# Designing a minibinder against MT1325

The site on MT1325, a putative helix-turn-helix transcriptional regulator from Mycobacterium tuberculosis, posed a problem of mixed chemistry. Aromatic rings and prolines lay among polar and charged side chains, and a binder covering such a surface has to bury the nonpolar groups while compensating the polar ones for the water they lose. Nothing here was measured: both the structures and the outcomes were computed.

Target sequence: MRMSAKAEYAVRAMVQLATAASGTVVKTDDLAAAQGIPPQFLVDILTNLRTDRLVRSHRGREGGYELARPGTEISIADVLRCIDGPLASVRDIGLGDLPYSGPTTALTDVWRALRASMRSVLEETTLADVAGGALPEHVAQLADDYRAQESTRHGASRHGD

Starting binder, 83 residues: SSREEARREFMKYFNLANRYFLYGDESITEEQLREALDFLENFDIDALEEEDFADEDDDDPDRTKSSYEKTMLYQIEQLRKLL

Here is the predicted structure of the unmutated complex.
Amino acid sequence: MRMSAKAEYAVRAMVQLATAASGTVVKTDDLAAAQGIPPQFLVDILTNLRTDRLVRSHRGREGGYELARPGTEISIADVLRCIDGPLASVRDIGLGDLPYSGPTTALTDVWRALRASMRSVLEETTLADVAGGALPEHVAQLADDYRAQESTRHGASRHGD
Amino acid sequence: SSREEARREFMKYFNLANRYFLYGDESITEEQLREALDFLENFDIDALEEEDFADEDDDDPDRTKSSYEKTMLYQIEQLRKLL
């Protein structure tokens, strides 16, 4: 799966909005500067997020954007679906409609397992979790496991036993 | 007008770069990207006025000359790295 640039910027923007105090709107220029997002990219992104009711906009001099719901109620998956659509598609074909046969029949379940794994991370991680630096236990564990594997692959020294 | 033509041509290349970098439009060719870089690098943003970027649509109140300039500079930087 490849995450688009637009989706990655959208997640950054949404996490930043989740750090704002309740009732505080964030000006678009301030949001862009805080996360290093080109301002006109952010304008496009916020339009999509507002249309999908993930943010609310306010007009005027004190205007800006805020989350439409508490950051505890918006998952990373919600943001990704808004921008990129359904998670883990295979050629835009439903898993049950893929033309697997003979030795390829089990591939459908490989794709199901992949989607389930992605959902267990992305659906269960909220904007508030990220903003607070306290990820769900299983997500944190997966990240720790991955870091351990990286160290082993990238030349962690081995000593004999 | 001369300014209206400049705005139209700016938006053509600005939006082409957005389609590539923000939207990931794989149909855009290297030749189109080089053409966009050549135009944007040599474009004088001060040839346009603030109202040239205004949008009557309430959905997008943050279309300012400054925000377009900052985004254009980012596009130029990314095009230079790519090409």

The binder met the target with its first and third helices and an acidic loop preceding helix 3. A script chose the substitutions, and each variant was compared with its parent, the best design up to that point.

1. The first variant had glutamine in place of Asp58, a binder loop residue that only grazed the target's Arg59. Predicted affinity was essentially unchanged, and the parent was kept. Gln58 found no lasting partner, although the binder's neighboring Asp59 gained a salt bridge to target Arg59. The charge at position 58 seemed dispensable.

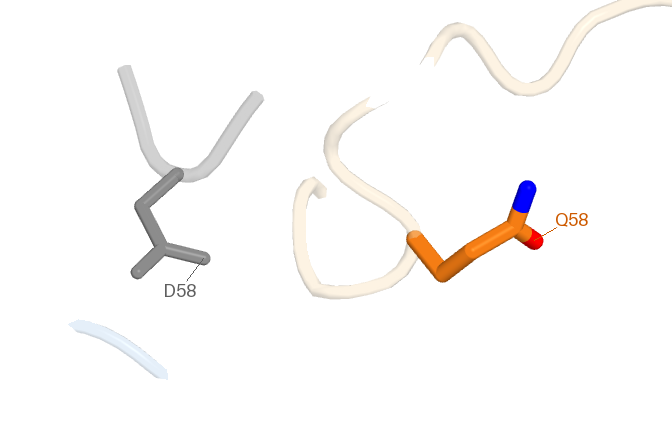
Glutamine in place of Asp58, with the old binder overlaid on the new pose, the old side chain gray and the new one orange; target residues, blue in other close-ups, are too distant to appear. Throughout, dashed lines are the polar contacts of just the one model drawn; the text goes by what most predictions agree on, which may be fewer bonds.

2. Tyrosine was put in place of Asp60, which sat in the same loop and brushed the target's Val43. The modelled interaction got stronger, and this variant became the parent. Tyr60 made no persistent contact, while binder Asp62 came to rest against target Val43. The loop may have settled differently, but no direct contact of the tyrosine explained the gain.

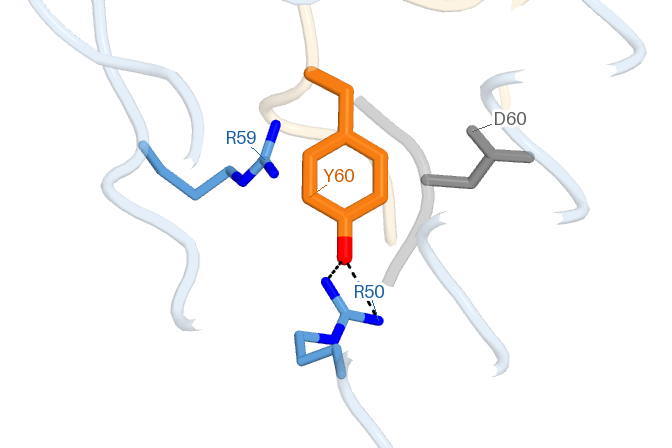
Tyrosine in place of Asp60, overlaid on the old binder, with target Arg50 and Arg59.

3. This variant had phenylalanine in place of Tyr60, which lacked a stable partner, and asparagine in place of Arg63, a loop residue lying against target Val43. There was a slight predicted gain, and both substitutions were carried forward. Phe60 lay against the target's Gly63, Gly64 and Tyr65, and binder Asn63 hydrogen-bonded to target Gln40. Glycines leave backbone exposed for a flat ring to cover, and amides pair readily, so either change could have helped.

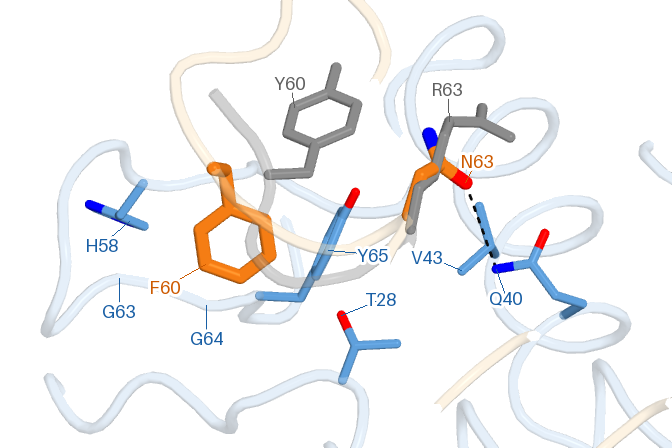
Phenylalanine in place of Tyr60 and asparagine in place of Arg63, with target residues including Gln40, Val43, Gly63, Gly64 and Tyr65.

4. Glycine went in place of Asp62, a loop residue that hydrogen-bonded to the target's Thr28 and Tyr65 and touched its Val43. Predicted affinity fell, so the aspartate stayed. Gly62 made only a backbone hydrogen bond to target Gln40, and binder Phe60 shifted from the target's Tyr65 to its Thr47. Losing the carboxylate and freeing the backbone probably loosened the loop's anchorage.

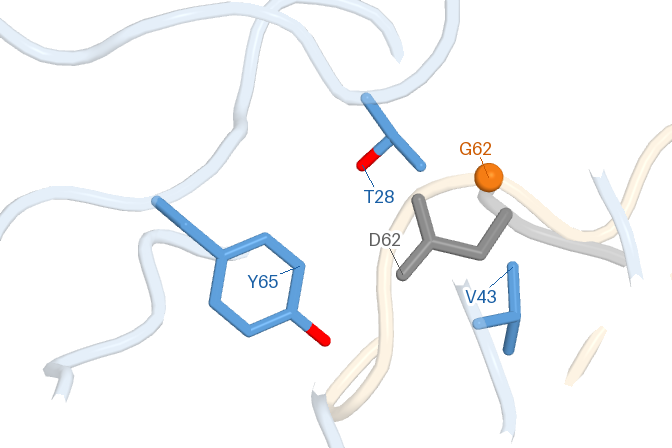
Glycine in place of Asp62, with target Thr28, Val43 and Tyr65.

5. On helix 1, threonine was tried in place of Tyr23, which lay against the target's Lys6 and Asp44 and hydrogen-bonded to them. The substitution was computed to be neutral and was not retained. Thr23 scarcely reached Lys6, but the binder's Asp58 and Asp59 gained salt bridges to target Arg50. Either the tyrosine's bonds were worth little, or the new loop contacts offset their loss.

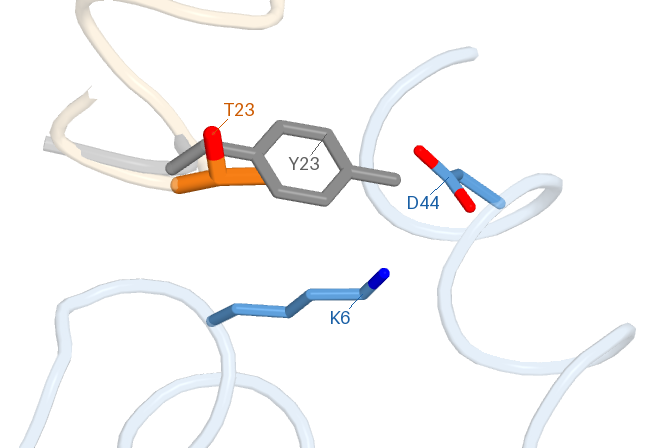
Threonine in place of Tyr23, with target Lys6 and Asp44.

6. Valine was put in place of Thr71, a helix 3 residue that nestled among the target's Pro38, Gln40 and Phe41 and hydrogen-bonded to the Gln40 backbone. The predicted loss was large, and the parent stood. The binder could no longer be placed reliably on the target. Valine has nearly the shape of threonine, with a methyl for the hydroxyl, which pointed to the hydrogen bond as the important feature. A backbone group buried without a partner is costly.

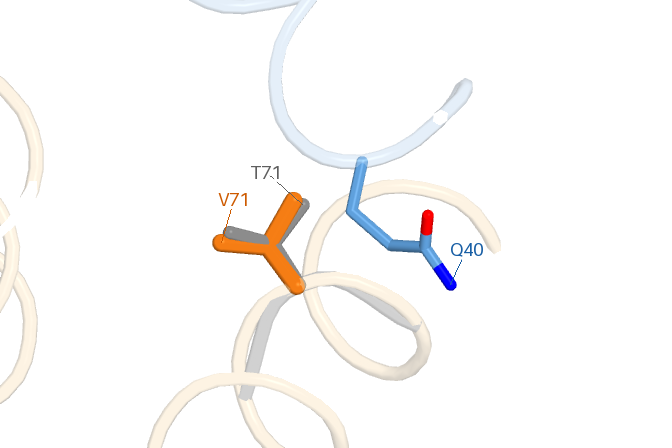
Valine in place of Thr71, overlaid on the old binder, with target Gln40.

7. The next variant had tryptophan in place of Leu22 and glutamate in place of Phe60. The leucine, on helix 1, touched the target's Lys6, Tyr9, Phe41 and Asp44, and the phenylalanine its Gly63, Gly64 and Tyr65. Predicted affinity fell steeply, and neither substitution was kept. No trustworthy arrangement of the complex emerged. The indole may have been too bulky for the leucine's niche, and glutamate gave up the ring's contacts, but the effects could not be separated.

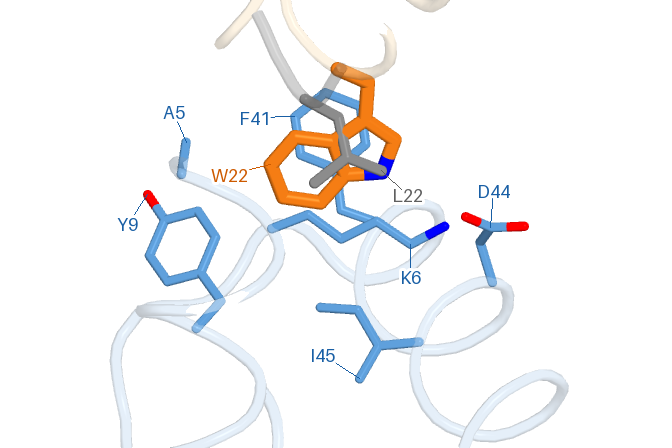
Tryptophan in place of Leu22, with target Ala5, Lys6, Tyr9, Phe41, Asp44 and Ile45.

8. Alanine went in place of Thr71, the residue set against the target's Pro38, Gln40 and Phe41 and bonded to its backbone. The modelled interaction got much weaker, and threonine was retained. The binder's position on the target was again uncertain. Alanine lacks both the hydroxyl and some of the bulk; since valine had supplied the bulk to no avail, the hydroxyl remained the likeliest explanation.

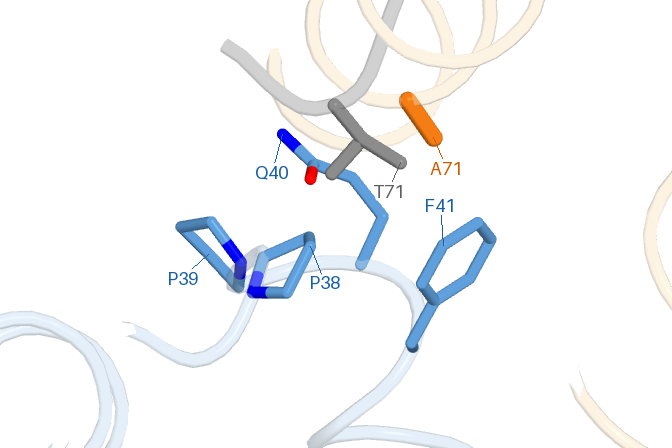
Alanine in place of Thr71, with target Pro38, Pro39, Gln40 and Phe41.

9. One turn earlier on helix 3, methionine was tried in place of Ser67, which hydrogen-bonded to target Gln40. This was computed to be unfavorable and was discarded. Met67 reached the target's Thr28 and Pro39, and binder Lys70 gained a salt bridge to target Asp29. However, the serine's bond to Gln40 disappeared, as did that of binder Tyr68. The new contacts apparently did not repay the disruption around the glutamine.

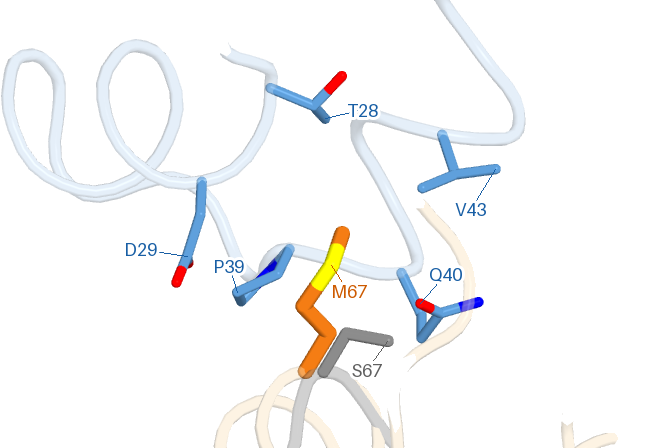
Methionine in place of Ser67, with target Thr28, Asp29, Pro39, Gln40 and Val43.

10. Helix 3 then received arginine in place of Met72, which had no regular target contact, and phenylalanine in place of Tyr74, which rested on the target's Pro38 and Phe41 and hydrogen-bonded to its Tyr9. Predicted affinity held about level, and the parent remained. Arg72 stayed out of contact, while Phe74 preserved the ring's packing without the hydrogen bond. The tyrosine hydroxyl thus appeared to matter little, although the accompanying substitution could have masked an effect.

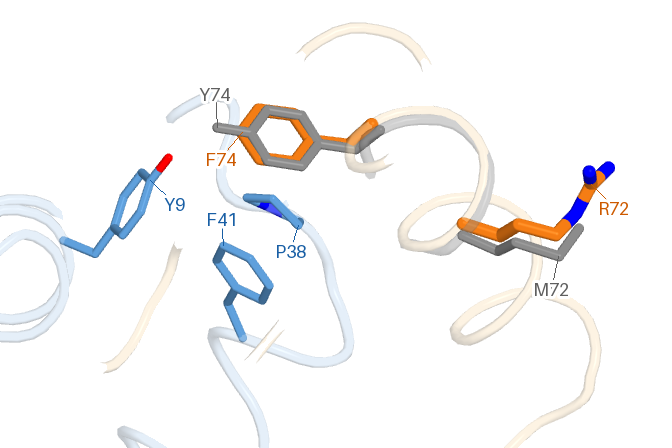
Phenylalanine in place of Tyr74 and arginine in place of Met72, with target Tyr9, Pro38 and Phe41.

11. Aspartate, the starting residue, was put in place of Phe60, whose ring covered the target's Gly63, Gly64 and Tyr65. A slight predicted loss followed, so phenylalanine stayed. Asp60 only skimmed the target's Val43 and Thr47, and binder Asp62 lost its contact with Val43. This mirrored variant 2 and suggested that an aromatic residue here helped partly by positioning the rest of the loop.

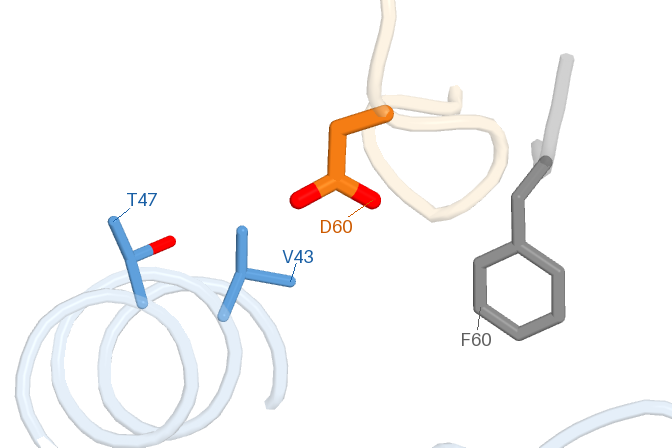
Aspartate in place of Phe60, overlaid on the old binder, with target Val43 and Thr47.

12. This variant combined histidine in place of Asn63 with tyrosine in place of Thr71. Both old residues hydrogen-bonded to target Gln40, and the threonine also touched the target's Pro38 and Phe41. The pair was computed to be strongly unfavorable and was dropped. With no dependable placement of the binder, new contacts could not be read. Earlier results made the large ring at position 71 the main suspect, though the histidine may have contributed.

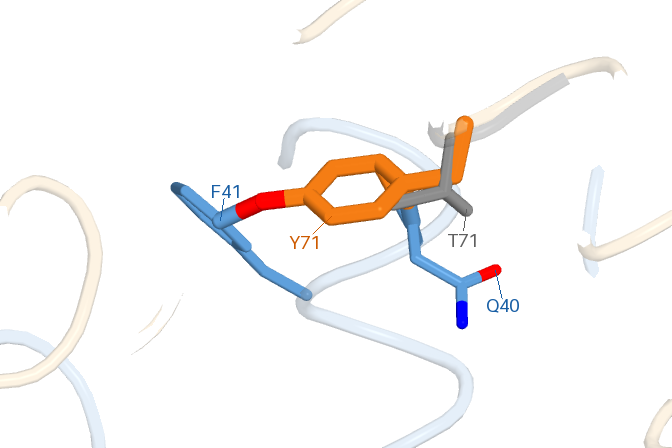
Tyrosine in place of Thr71, overlaid on the old binder, with target Gln40 and Phe41.

13. In the loop, histidine went in place of Asp59, which formed a salt bridge with target Arg59, and leucine in place of Asn63, a partner of target Gln40. The modelled interaction weakened, and the parent was kept. His59 hydrogen-bonded to the target's Ser57 and Arg59, and Leu63 leaned on its Thr28 and Asp29. Binder Asp62 meanwhile lost its bond to Thr28 and its contact with target Val43. The forfeited polar interactions probably outweighed the new contacts, but neither substitution could be blamed alone.

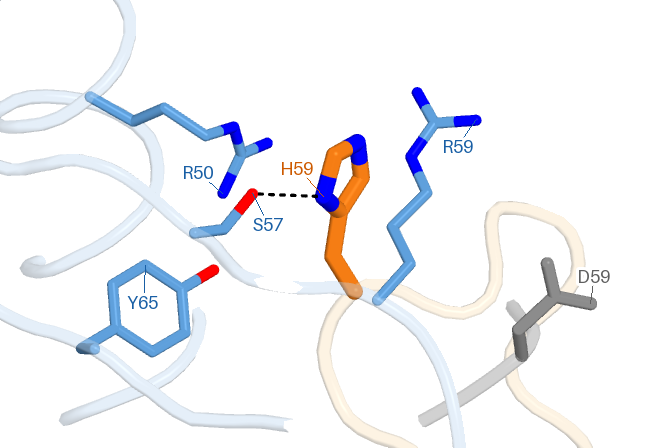
Histidine in place of Asp59, overlaid on the old binder, with target Arg50, Ser57, Arg59 and Tyr65.

14. Tryptophan was tried in place of Tyr74, the helix 3 ring that met the target's Pro38 and Phe41 and bonded to its Tyr9. There was no appreciable predicted gain or loss, and tyrosine stayed. Trp74 kept the contacts with Pro38 and Phe41 but lacked the bond to Tyr9. Together with variant 10, this suggested that an aromatic face sufficed and that there was room for a larger one.

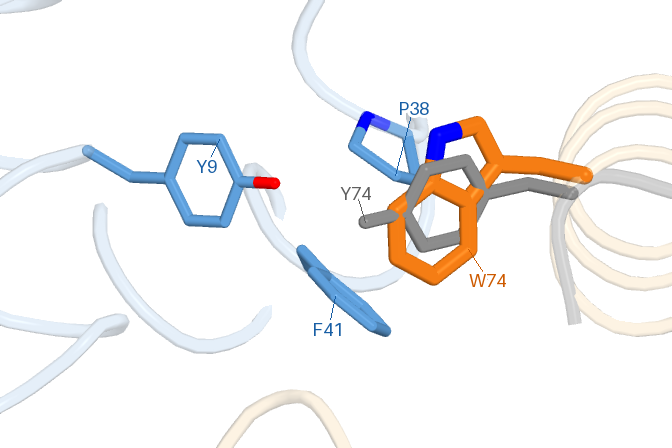
Tryptophan in place of Tyr74, with target Tyr9, Pro38 and Phe41.

15. Phenylalanine was put in place of Asp62, the loop residue bonded to the target's Thr28 and Tyr65 and touching its Val43. Predicted affinity fell sharply, and the variant was set aside. Phe62 spread over the target's Thr28, Asp29, Pro39 and Val43, but its ring could not replace the hydrogen bonds. As glycine had also been unfavorable, the position seemed to need the aspartate's polar interactions, with bulk perhaps adding a further penalty.

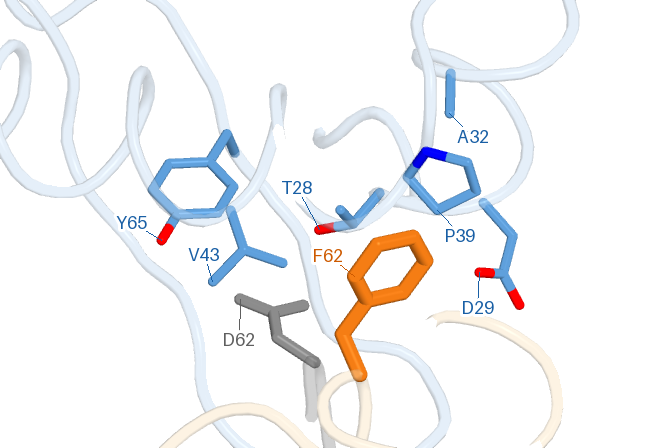
Phenylalanine in place of Asp62, with target Thr28, Asp29, Ala32, Pro39, Val43 and Tyr65.

16. On helix 1, methionine went in place of Asn18, which touched target Phe41. Predicted affinity rose, and this variant became the parent. Met18 kept that contact and extended to the target's Gln40 and Asp44. A flexible thioether side chain suits an aromatic surface and is cheaper to remove from water than an amide, which probably accounted for the gain.

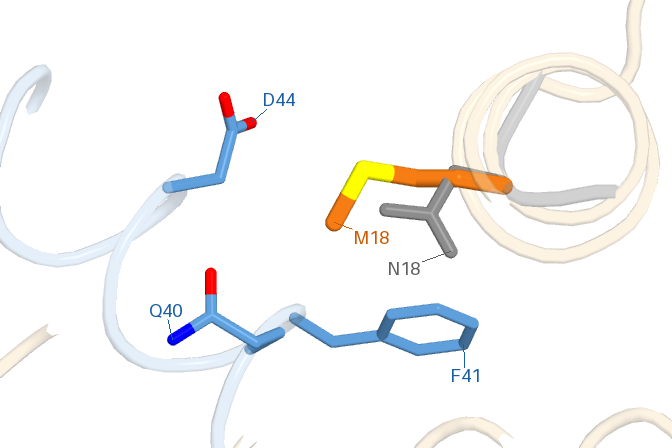
Methionine in place of Asn18, with target Gln40, Phe41 and Asp44.

17. Glutamate was tried in place of Leu22, which sat among the target's Lys6, Tyr9, Phe41 and Asp44 and shared a backbone hydrogen bond with Lys6. The result was a large predicted loss, and leucine was retained. Glu22 no longer touched Tyr9 and brought its negative charge close to Asp44, while binder Tyr23 lost its packing against Lys6. Repulsion and the cost of burying a carboxylate likely overwhelmed any attraction to the lysine.

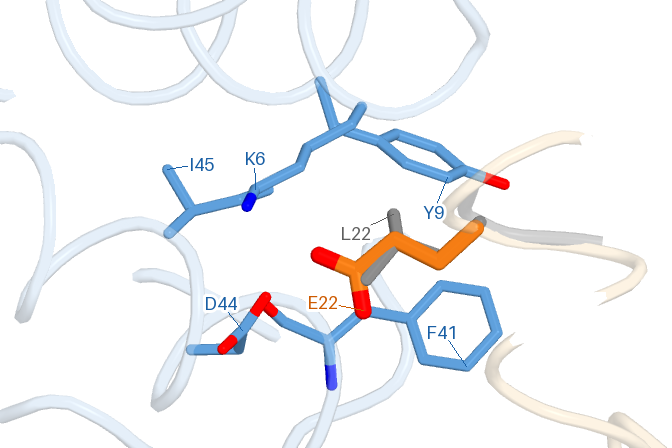
Glutamate in place of Leu22, with target Lys6, Tyr9, Phe41, Asp44 and Ile45.

18. This variant had glutamine in place of Asp59, the salt-bridge partner of target Arg59, and leucine in place of Ser67, which bonded to target Gln40. The modelled interaction got weaker, and neither substitution was adopted. Gln59 hydrogen-bonded to the target's Ser57 and, through the backbone, its Gly60. Leu67 met the target's Asp29 and Pro39, and binder Asp62 let go of target Thr28. The trade of a Gln40 bond for nonpolar contact recalled variant 9, although the missing salt bridge may also have mattered.

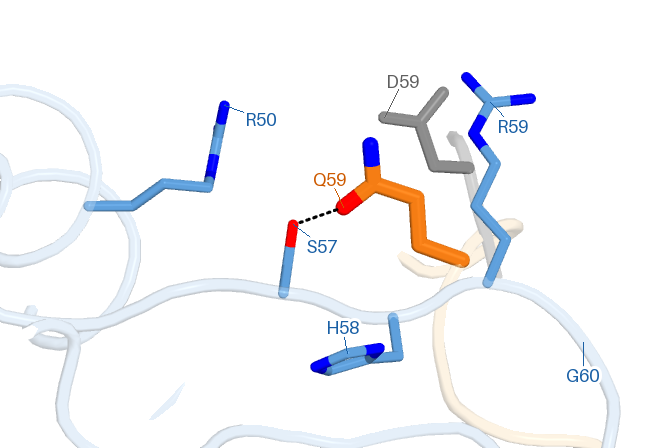
Glutamine in place of Asp59, with target Arg50, Ser57, His58, Arg59 and Gly60.

The best design overall was variant 16, with methionine in place of Asn18, phenylalanine in place of Asp60 and asparagine in place of Arg63. It represented a large predicted gain over the start, and its interface was modelled with confidence.

Final sequence: SSREEARREFMKYFNLAMRYFLYGDESITEEQLREALDFLENFDIDALEEEDFADEDDDFPDNTKSSYEKTMLYQIEQLRKLL

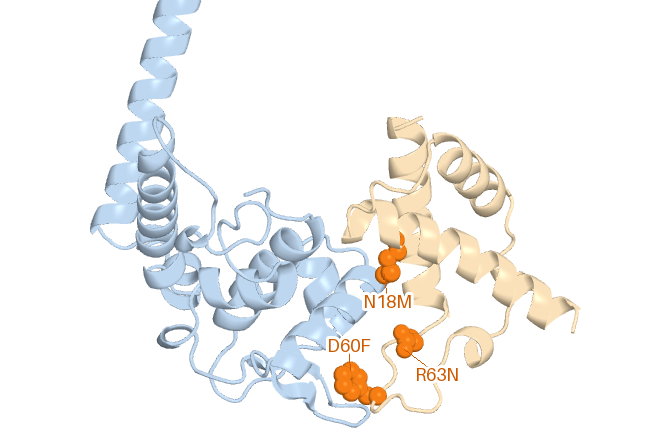
The whole final complex, with the target pale blue, the binder pale orange and the side chains that differ from the start as orange spheres.

The predictions favored a binder built around the target's Pro38 to Phe41 segment, with polar partners for Gln40 and nonpolar cover for Phe41. The binder's Thr71 served both roles, and every variant that replaced it suffered a large predicted loss, even with the similarly shaped valine. Binder Asn63, Ser67 and Tyr68 also hydrogen-bonded to Gln40, and variants with hydrophobic residues at 63 or 67 fared worse. Over Phe41, the predictions preferred methionine at binder position 18 and leucine at 22, alongside the untested Phe21, and accepted each aromatic ring tried at 74.

In the binder's loop, they favored aspartate at 62, bonded to target Thr28, and more mildly an aromatic residue at 60, which finally lay against the target's Ser57 and Tyr65. The case for binder Asp59 was less certain because it was never changed alone, while positions 23, 58 and 72 tolerated the substitutions tried. The changes to avoid were removing the Thr71 hydroxyl, placing an acid at position 22 beside target Asp44, and exchanging the short hydrogen-bonding side chains facing the target's Thr28 and Gln40 for hydrophobic bulk.